# Substitutions in a minibinder against head decoration protein

Target, head decoration protein: MNVKTETVTATKEILYNDHYVGKPYTVSATGVTANSEGKKIVPAGTILPANDATAEGVLLFDTNVTDGDRTATIVIHGFIKSAALPAAPAAEAKTALKDIQFIG

Starting minibinder: SSSDADEELAALEAQLKNLESYEKYVKDIMATGEPSDGSKASPEQIAWIKKNGKKILKKIKKEIKKVKKKVEKKKAKKKS

A model of the two together, with the target as the first chain:
């Protein structure tokens, strides 16, 4: 069983193309609302730590934080489909993420 | 174990291949206005790369150097 099967599928949803630089990032479970199944999922495309001037990158995969914080990958350089994100990038976030181009 | 070290080396080599591909994508767009590898490039994306391409390449090249050092270090460790 490949533990990473789900992440491969999610990667293609937010990326405009396969040209990106990722880095490790600890995704906080704090403030994440459980879904109808009781799972706390931070969706791929979430701007972290926040959608504002503090932005460091864009979460590459859906990340399950039900049992606490989890190390995941954020995109710090590359090309991202704005329409595939759970929320539109704020102007301040785009300014902070100067190595990411939001397409669309 | 050697299995863990092999996986770590493979991940670093995949990262290096990805970075080199990204470098080529940017260089090709700066030189010809379009990618040669079949990757998508919208007019907005092309304009952004032409404006920022030298800065982007500088950062990509620095990351390539870092990853190459890690690869060489892991290869030397495996041979010793």
């Amino acid at each position: 069983m490949n533990v990473k099967t789900e992440t491969v599928t999610a990667t293609k949803e937010i990326l405009y193309n396969d040209h990106y630089v990722g880095k490790p990032y600890t995704v906080s479970a704090t403030g994440v609302t459980a879904n109808s199944e009781g799972k706390k999922i931070v969706p791929a495309g979430t701007i972290l730590p926040a959608n504002d001037a503090t932005a460091e990158g864009v979460l590459l995969f859906d990340t399950n934080v039900t049992d606490g914080d989890r190390t995941a990958t954020i995109v710090i350089h590359g090309f991202i489909k704005s329409a595939a994100l759970p929320a539109a990038p704020a102007a301040e976030a785009k300014t902070a993420l100067k190595d990411i181009q939001f397409i669309g | 174990s050697s299995s863990d070290a092999d996986e770590e080396l493979a991940a670093l080599e995949a990262q290096l291949k990805n970075l080199e591909s990204y470098e080529k994508y940017v260089k090709d767009i700066m030189a010809t206005g379009e990618p040669s590898d079949g990757s998508k490039a919208s007019p907005e994306q092309i304009a952004w790369i032409k404006k920022n391409g030298k800065k982007i390449l500088k950062k990509i090249k620095k990351e390539i150097k870092k990853v190459k050092k890690k690869v060489e270090k892991k290869k030397a460790k495996k041979k010793s």

All structures and outcomes here are computed predictions, and none has been checked by experiment.

## p.Tyr25Phe

This substitution removes the hydroxyl from Tyr25, in the binder's first helix. The starting design has no reliable placement on the target, so the tyrosine's contacts are unknown. Predicted affinity stays about the same, and the starting design remains the parent, the best design so far. The mutant cannot be placed reliably either.

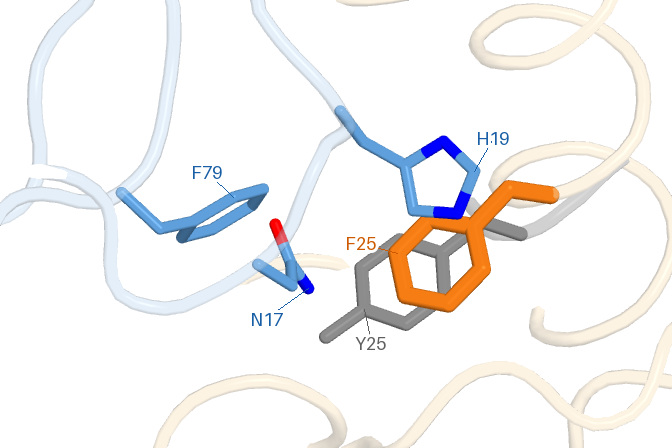
The p.Tyr25Phe site, with the old side chain gray, the new one orange, and target Asn17, His19 and Phe79 blue. Here and below, any dashes link polar atoms that lie close in one sampled model; the description keeps to bonds found in a majority of the models.

## p.Gln15Tyr

Gln15, also in the first helix and without assignable contacts, becomes tyrosine. The result is a large predicted gain, and this mutant becomes the parent. The binder now takes a defined position, with Tyr15 against target Val21 and Lys23. Its broad ring probably anchors the helix by covering nonpolar surface on this strand.

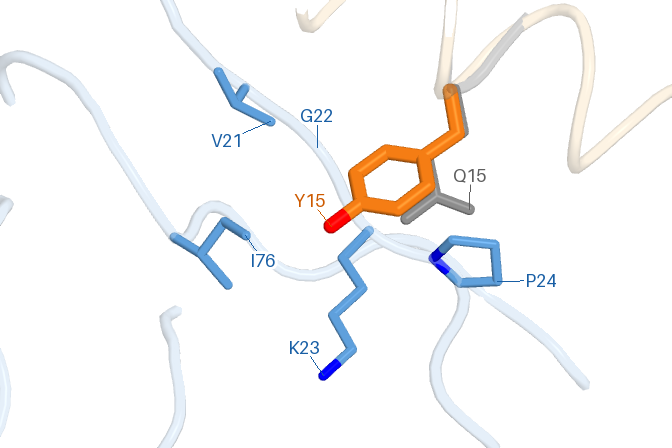
The p.Gln15Tyr site near target Val21, Gly22 and Lys23, with the old binder superimposed on the new pose.

## p.Glu44Arg

In the second helix, Glu44 grazes target Gln101 and Ile103, and arginine reverses its charge. The modelled interaction is essentially unchanged, so the parent stays. Arg44 skims target Gln101 and Phe102, suggesting that charge matters little here. Binder Tyr22 loses its contact with target Phe79, and binder Tyr25 its hydrogen bond to target Asn17, at no evident cost.

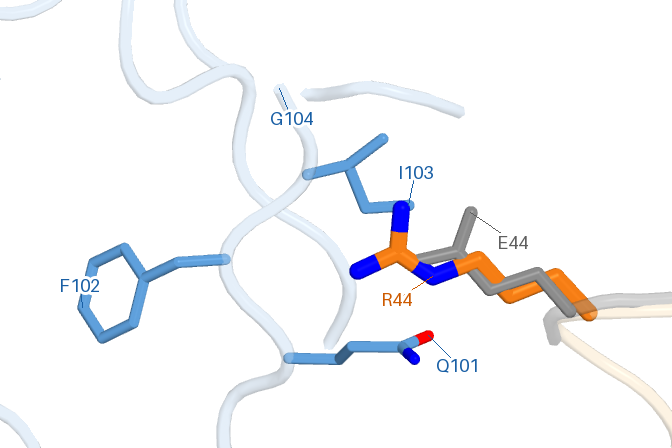
The p.Glu44Arg substitution beside target Gln101, Phe102 and Ile103.

## p.Gln45Lys

Lysine replaces second-helix Gln45, which rests on target Tyr16 and Phe79. Predicted affinity falls, and the substitution is dropped. Lys45 keeps only the Phe79 contact. Binder Tyr22 and Tyr25 lose the same contacts as in the previous mutant, so the likelier cause is local, perhaps a positive charge that suits this patch poorly.

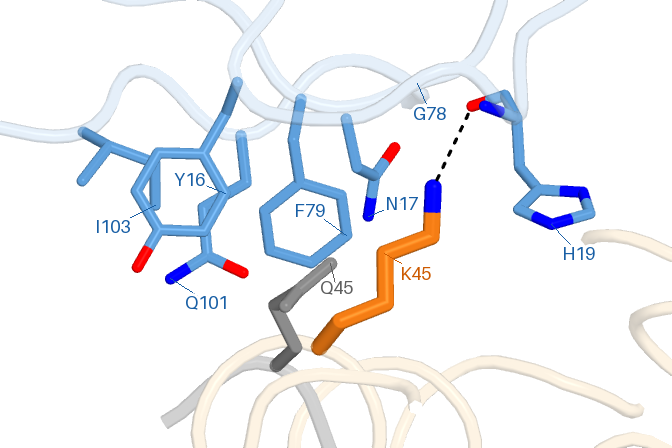
The p.Gln45Lys substitution with target Tyr16, Asn17 and Phe79.

## p.Tyr15Ile, p.Asn18Tyr and p.Glu44Gln

Tyr15, lying against target Val21 and Lys23, becomes isoleucine. First-helix Asn18, which touches target Val21 and hydrogen-bonds to the backbone of Tyr20 and Gly22, becomes tyrosine. Peripheral Glu44 becomes glutamine.

Together they bring a large predicted loss, and the parent is kept. The mutant has no dependable binding position. Removing the ring at position 15 is a plausible cause, although the three effects cannot be separated.

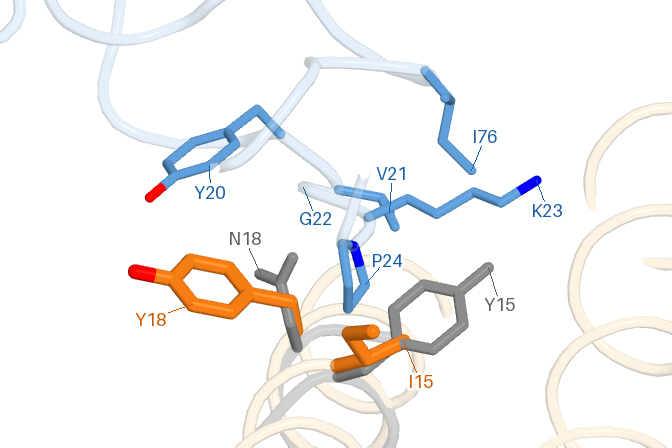
The p.Asn18Tyr and p.Tyr15Ile sites near target Tyr20 to Lys23, with the mutant superimposed on the parent's pose.

## p.Trp48Glu

Trp48, in the second helix, contacts target Phe79, Asp99, Ile100 and Gln101. With glutamate in its place, the mutant is expected to be a much weaker binder and is set aside. It can no longer be placed with confidence. Glutamate probably cannot replace the indole's broad packing surface, and its charge may repel target Asp99.

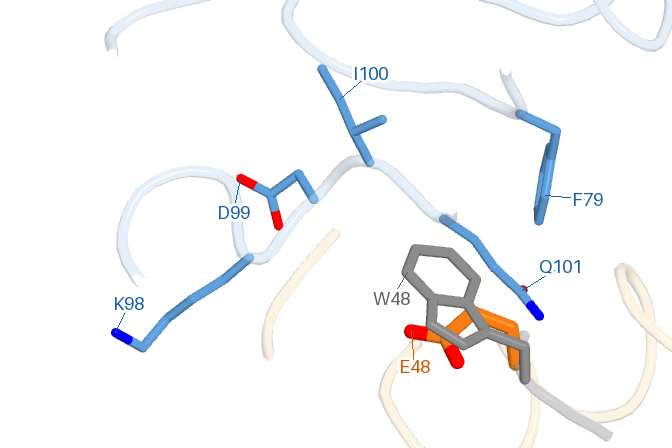
The p.Trp48Glu substitution among target Phe79, Asp99, Ile100 and Gln101.

## p.Glu7Ala

Alanine replaces Glu7, which lies early in the first helix and makes no lasting contact with the target. Predicted affinity holds level, and the parent stays. Ala7 is likewise outside the interface, which probably explains the tolerance. A hydrogen bond from binder Asp37 to target His19 disappears without apparent penalty.

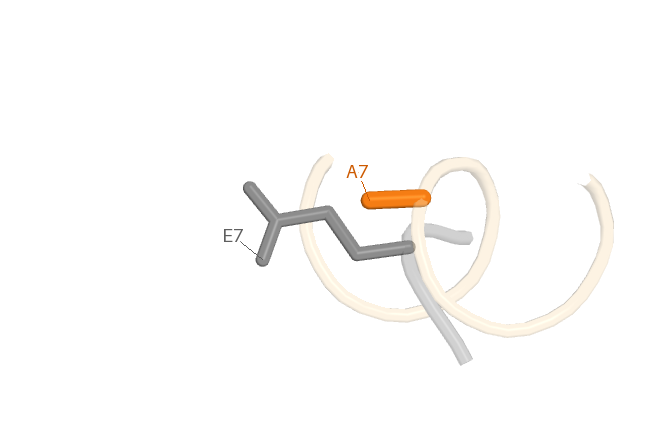
The p.Glu7Ala site, with no target residue near enough to draw.

## p.Tyr25Phe and p.Ile56Val

In the present parent, Tyr25 hydrogen-bonds to target Asn17 and lies against His19 and Phe79, while second-helix Ile56 brushes target His77 and Asp99. Changing them to phenylalanine and valine gives no clear predicted gain or loss, and neither is kept.

Phe25 retains only target His19, and binder Asp37 and Trp48 lose contact with target His19 and Ile100, respectively. New contacts may compensate: binder Ser42 meets target Tyr16, and binder Gln45 takes over hydrogen bonding to target Asn17.

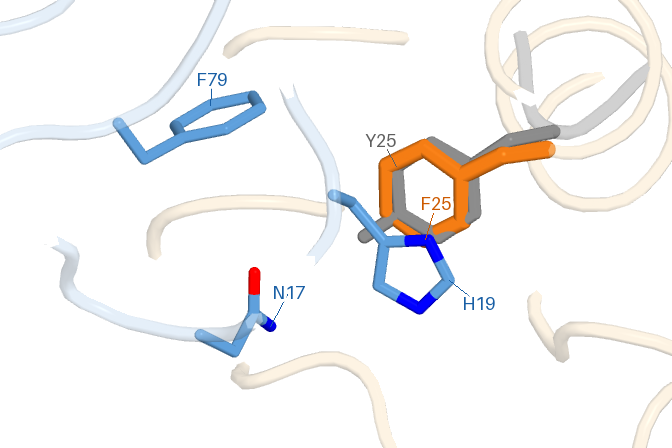
The p.Tyr25Phe substitution beside target Asn17, His19 and Phe79.

## p.Tyr15Gln and p.Asn18Val

Tyr15 returns to glutamine and Asn18 becomes valine, altering two residues that hold the target's Tyr20 to Lys23 stretch. The modelled interaction gets much weaker, so the parent stands.

Gln15 only grazes target Gly22, and Val18 leans on target Tyr20. Elsewhere, binder Lys40 reaches target Tyr16 and Asn17, and binder Lys59 replaces Ile60 against target His77. The binder appears to shift, plausibly because the Tyr15 anchor is gone, though valine may contribute.

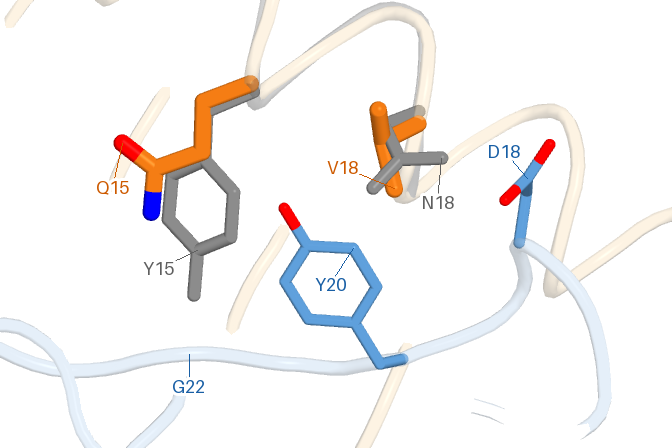
The p.Tyr15Gln and p.Asn18Val sites near target Asp18, Tyr20 and Gly22, with the old binder superimposed on the new pose.

## p.Leu19Phe and p.Ser39Thr

First-helix Leu19, resting on target Val21, becomes phenylalanine, and loop residue Ser39, just within reach of target His19, becomes threonine. Predicted affinity hardly moves, and neither substitution is retained. Both new residues repeat the old contacts, so the added bulk seems to find nothing more to cover.

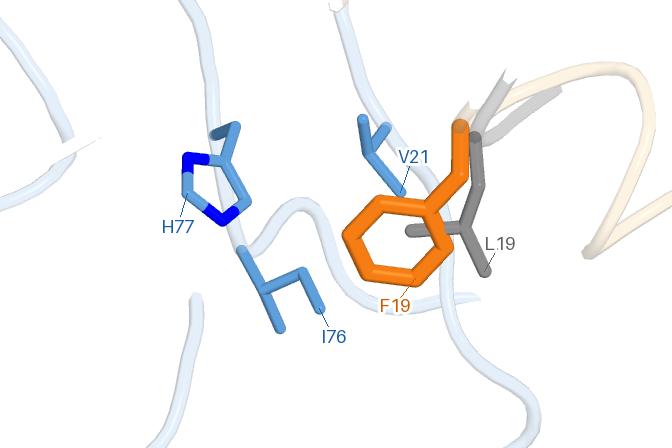
The p.Leu19Phe substitution with target Val21, Ile76 and His77.

## p.Asn18Glu

Asn18 touches target Val21 and hydrogen-bonds to the backbone of Tyr20 and Gly22. When it alone changes, to glutamate, predicted affinity rises and the mutant becomes the parent. Glu18 keeps the Gly22 bond and lies against both Tyr20 and Val21. Packing by the longer side chain may be worth more than the lost hydrogen bond.

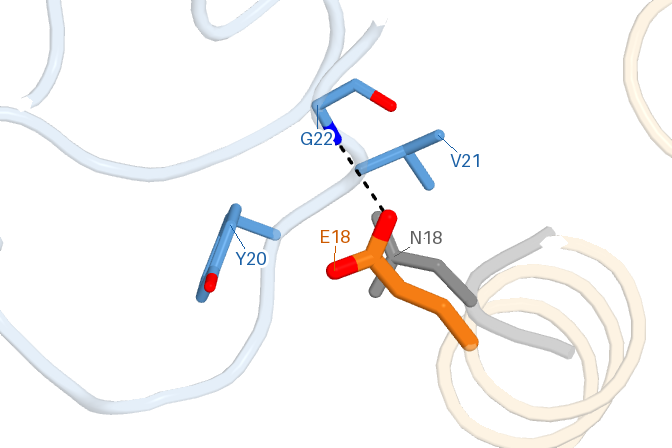
The p.Asn18Glu substitution beside target Tyr20, Val21 and Gly22.

## p.Lys59Thr

Threonine replaces second-helix Lys59, which lies against target Asp99 and forms a salt bridge with it. This mutant is expected to be a weaker binder and is not kept. Thr59 touches target His77 instead, binder Lys55 meets target Lys98, and binder Glu18 leaves target Tyr20. The likely cost is the salt bridge, which a short, neutral side chain cannot supply.

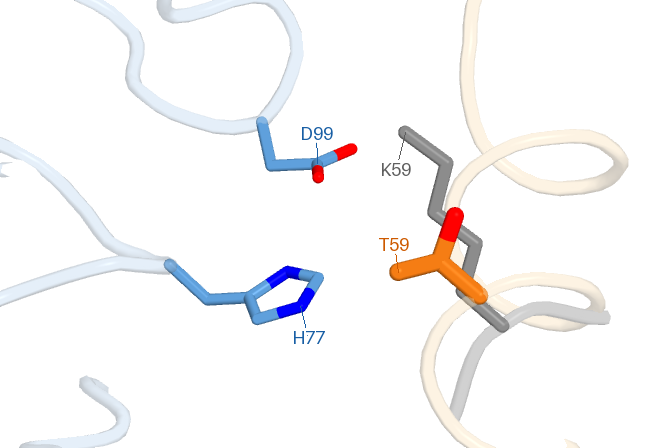
The p.Lys59Thr substitution near target His77 and Asp99.

## p.Tyr15Ile, p.Glu18Phe and p.Gln45Lys

Isoleucine replaces Tyr15, now resting on target Val21. Phenylalanine replaces Glu18, which contacts target Tyr20 to Gly22, and lysine replaces Gln45, which sits on target Tyr16 and Phe79.

Predicted affinity falls sharply, and the parent is retained. No trustworthy binding position emerges. Lys45 is already unfavorable alone, and losing the Tyr15 ring probably adds to the damage, while the share due to Phe18 is unknown.

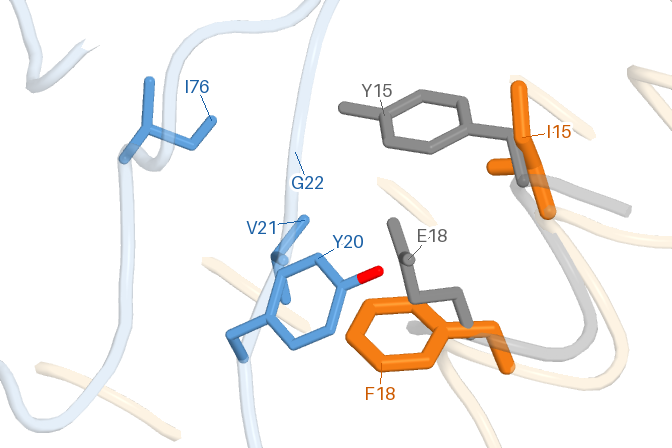
The p.Glu18Phe and p.Tyr15Ile sites near target Tyr20, Val21 and Gly22, with the mutant superimposed on the parent's pose.

## p.Lys55Arg and p.Val67Thr

Neither Lys55 nor Val67, both in the second helix, touches the target consistently. With arginine and threonine in their places, the modelled interaction gets stronger, and both pass into the new parent.

Arg55 lies along target Lys98, hydrogen-bonds to its backbone and forms a salt bridge with target Asp99. Thr67 stays out of contact. Arginine's long reach and forked guanidinium group are the likely explanation, although this substitution is not tested alone.

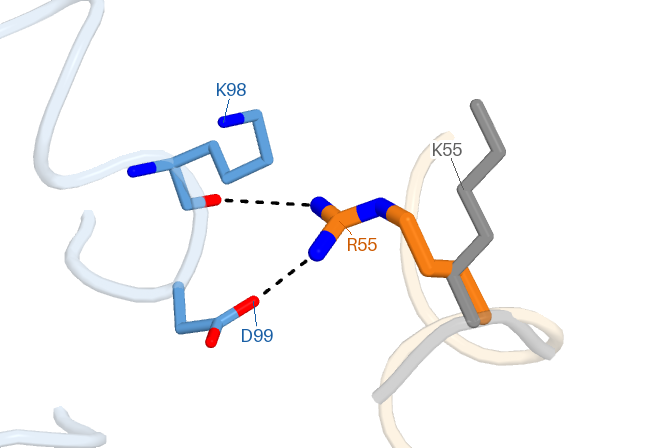
The p.Lys55Arg substitution beside target Lys98 and Asp99.

## p.Tyr15Ile and p.Arg55Lys

Tyr15, on target Val21, becomes isoleucine, while Arg55, on target Lys98 and Asp99, reverts to lysine. A large predicted loss follows, and the parent stays. The mutant has no reliable placement. Earlier parents take a defined position with Lys55, so suspicion falls mainly on Ile15, whose branched side chain may be a poor substitute for a flat ring.

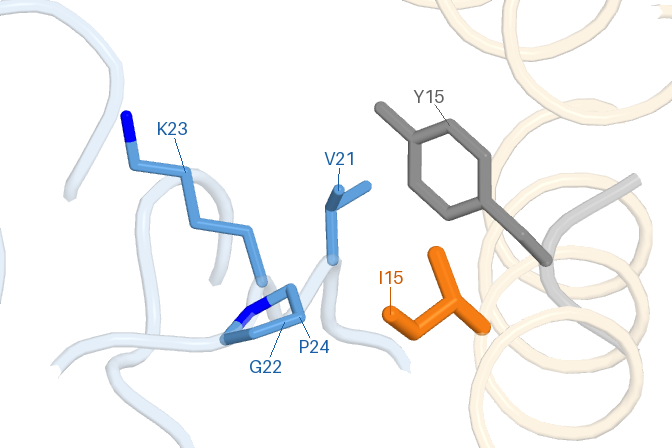
The p.Tyr15Ile substitution with target Val21 to Pro24.

## p.Gln45Glu

Gln45, here touching target Tyr16, Phe79 and Ile103, becomes the similarly shaped but acidic glutamate. The mutant is expected to bind about as well as the parent, which is kept. Glu45 retains Phe79 and hydrogen-bonds to target Asn17. Both glutamate and lysine give up Tyr16, so their different outcomes may reflect charge or this compensating bond.

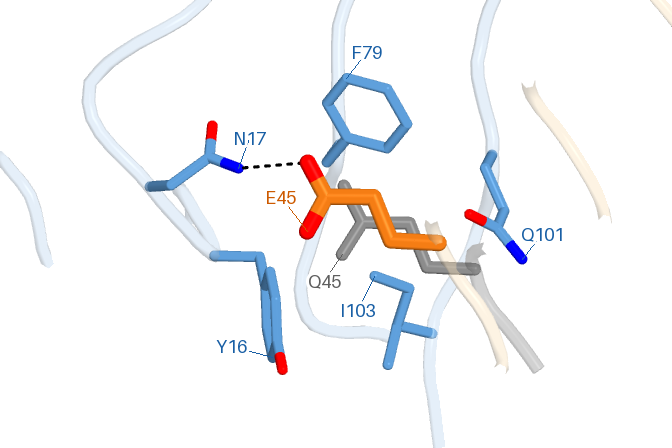
The p.Gln45Glu substitution among target Tyr16, Asn17, Phe79 and Ile103.

## p.Tyr22Thr

First-helix Tyr22 spans two target segments, His19 to Val21 and His77 to Phe79, and hydrogen-bonds to the backbone of Gly78. Threonine here makes the modelled interaction far weaker and is discarded.

Thr22 touches target His19 and bonds to the Tyr20 backbone, but seems too short to bridge both segments. Binder Tyr15 also loses target Val21, and binder Glu18 its bond to target Gly22. A new contact between binder Trp48 and target His77 evidently does not compensate.

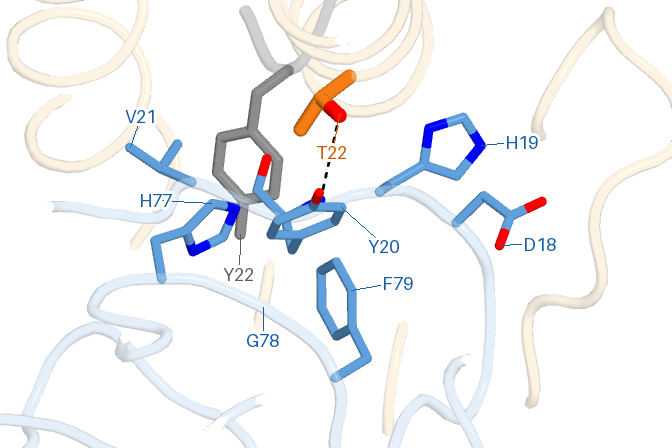
The p.Tyr22Thr substitution with target His19 to Val21 and His77 to Phe79.

## p.Glu18Leu, p.Leu19His and p.Asp37Ser

Glu18, in contact with target Tyr20 to Gly22, becomes leucine. Leu19, on target Val21, becomes histidine. Loop residue Asp37, hydrogen-bonded to target His19, becomes serine. The combination yields a predicted gain and is carried forward.

Leu18 only skims target Tyr20 to Gly22, binder His19 keeps target Val21, and Ser37 has no lasting contact. Binder Tyr15 moves from target Val21 to Lys23, while binder Ser42 and Glu44 settle against target Tyr16 and Ile103, respectively. The local contacts do not explain the gain. A small repositioning might, but no single substitution can be credited.

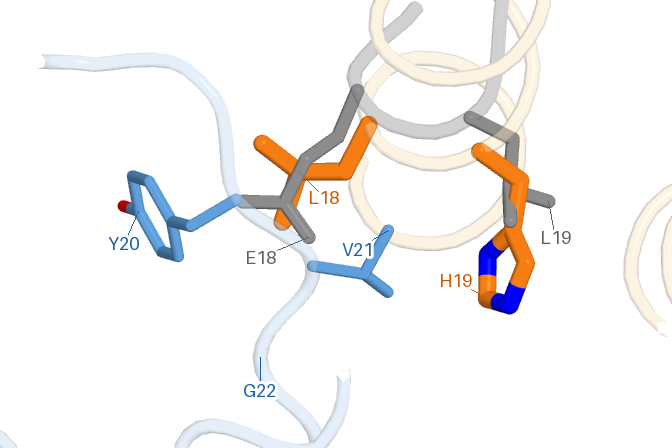
The p.Glu18Leu and p.Leu19His substitutions beside target Tyr20, Val21 and Gly22.

## The final design

The best design overall carries p.Gln15Tyr, p.Asn18Leu, p.Leu19His, p.Asp37Ser, p.Lys55Arg and p.Val67Thr. Its interface is modelled with confidence, and it is expected to be a far stronger binder than the starting design.

Final sequence: SSSDADEELAALEAYLKLHESYEKYVKDIMATGEPSSGSKASPEQIAWIKKNGKRILKKIKKEIKKTKKKVEKKKAKKKS

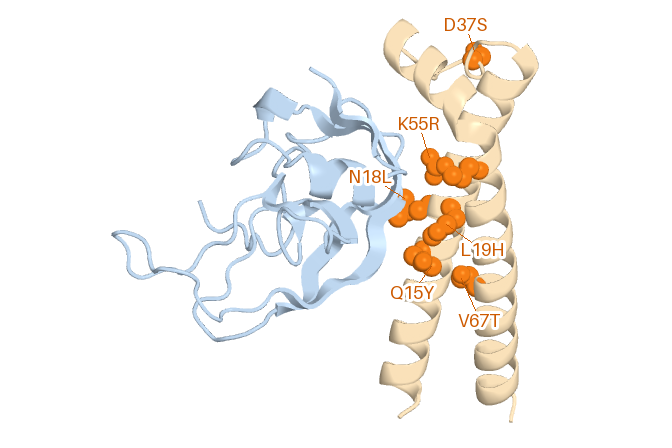
The whole final complex, with the target pale blue, the binder pale orange, and side chains that differ from the start as orange spheres.

## What this target wants from a binder

The predictions favor large aromatic side chains at three binder positions: Tyr15 on the target's Val21 to Lys23 strand, Tyr22 bridging its His19 to Val21 and His77 to Phe79 segments, and Trp48 over its Phe79 and Asp99 to Gln101. They also favor long, positive side chains, Arg55 and Lys59, around target Asp99, and glutamine or glutamate at binder position 45, beside target Phe79.

Binder position 18 accepts glutamate or, alongside other substitutions, leucine. Positions 7, 19, 25, 39, 44 and 56 tolerate the replacements seen in neutral or improved mutants. The changes to avoid, according to the predictions, are exchanging any of the three aromatic anchors for a smaller side chain, placing lysine at position 45, and removing the salt bridge at position 59.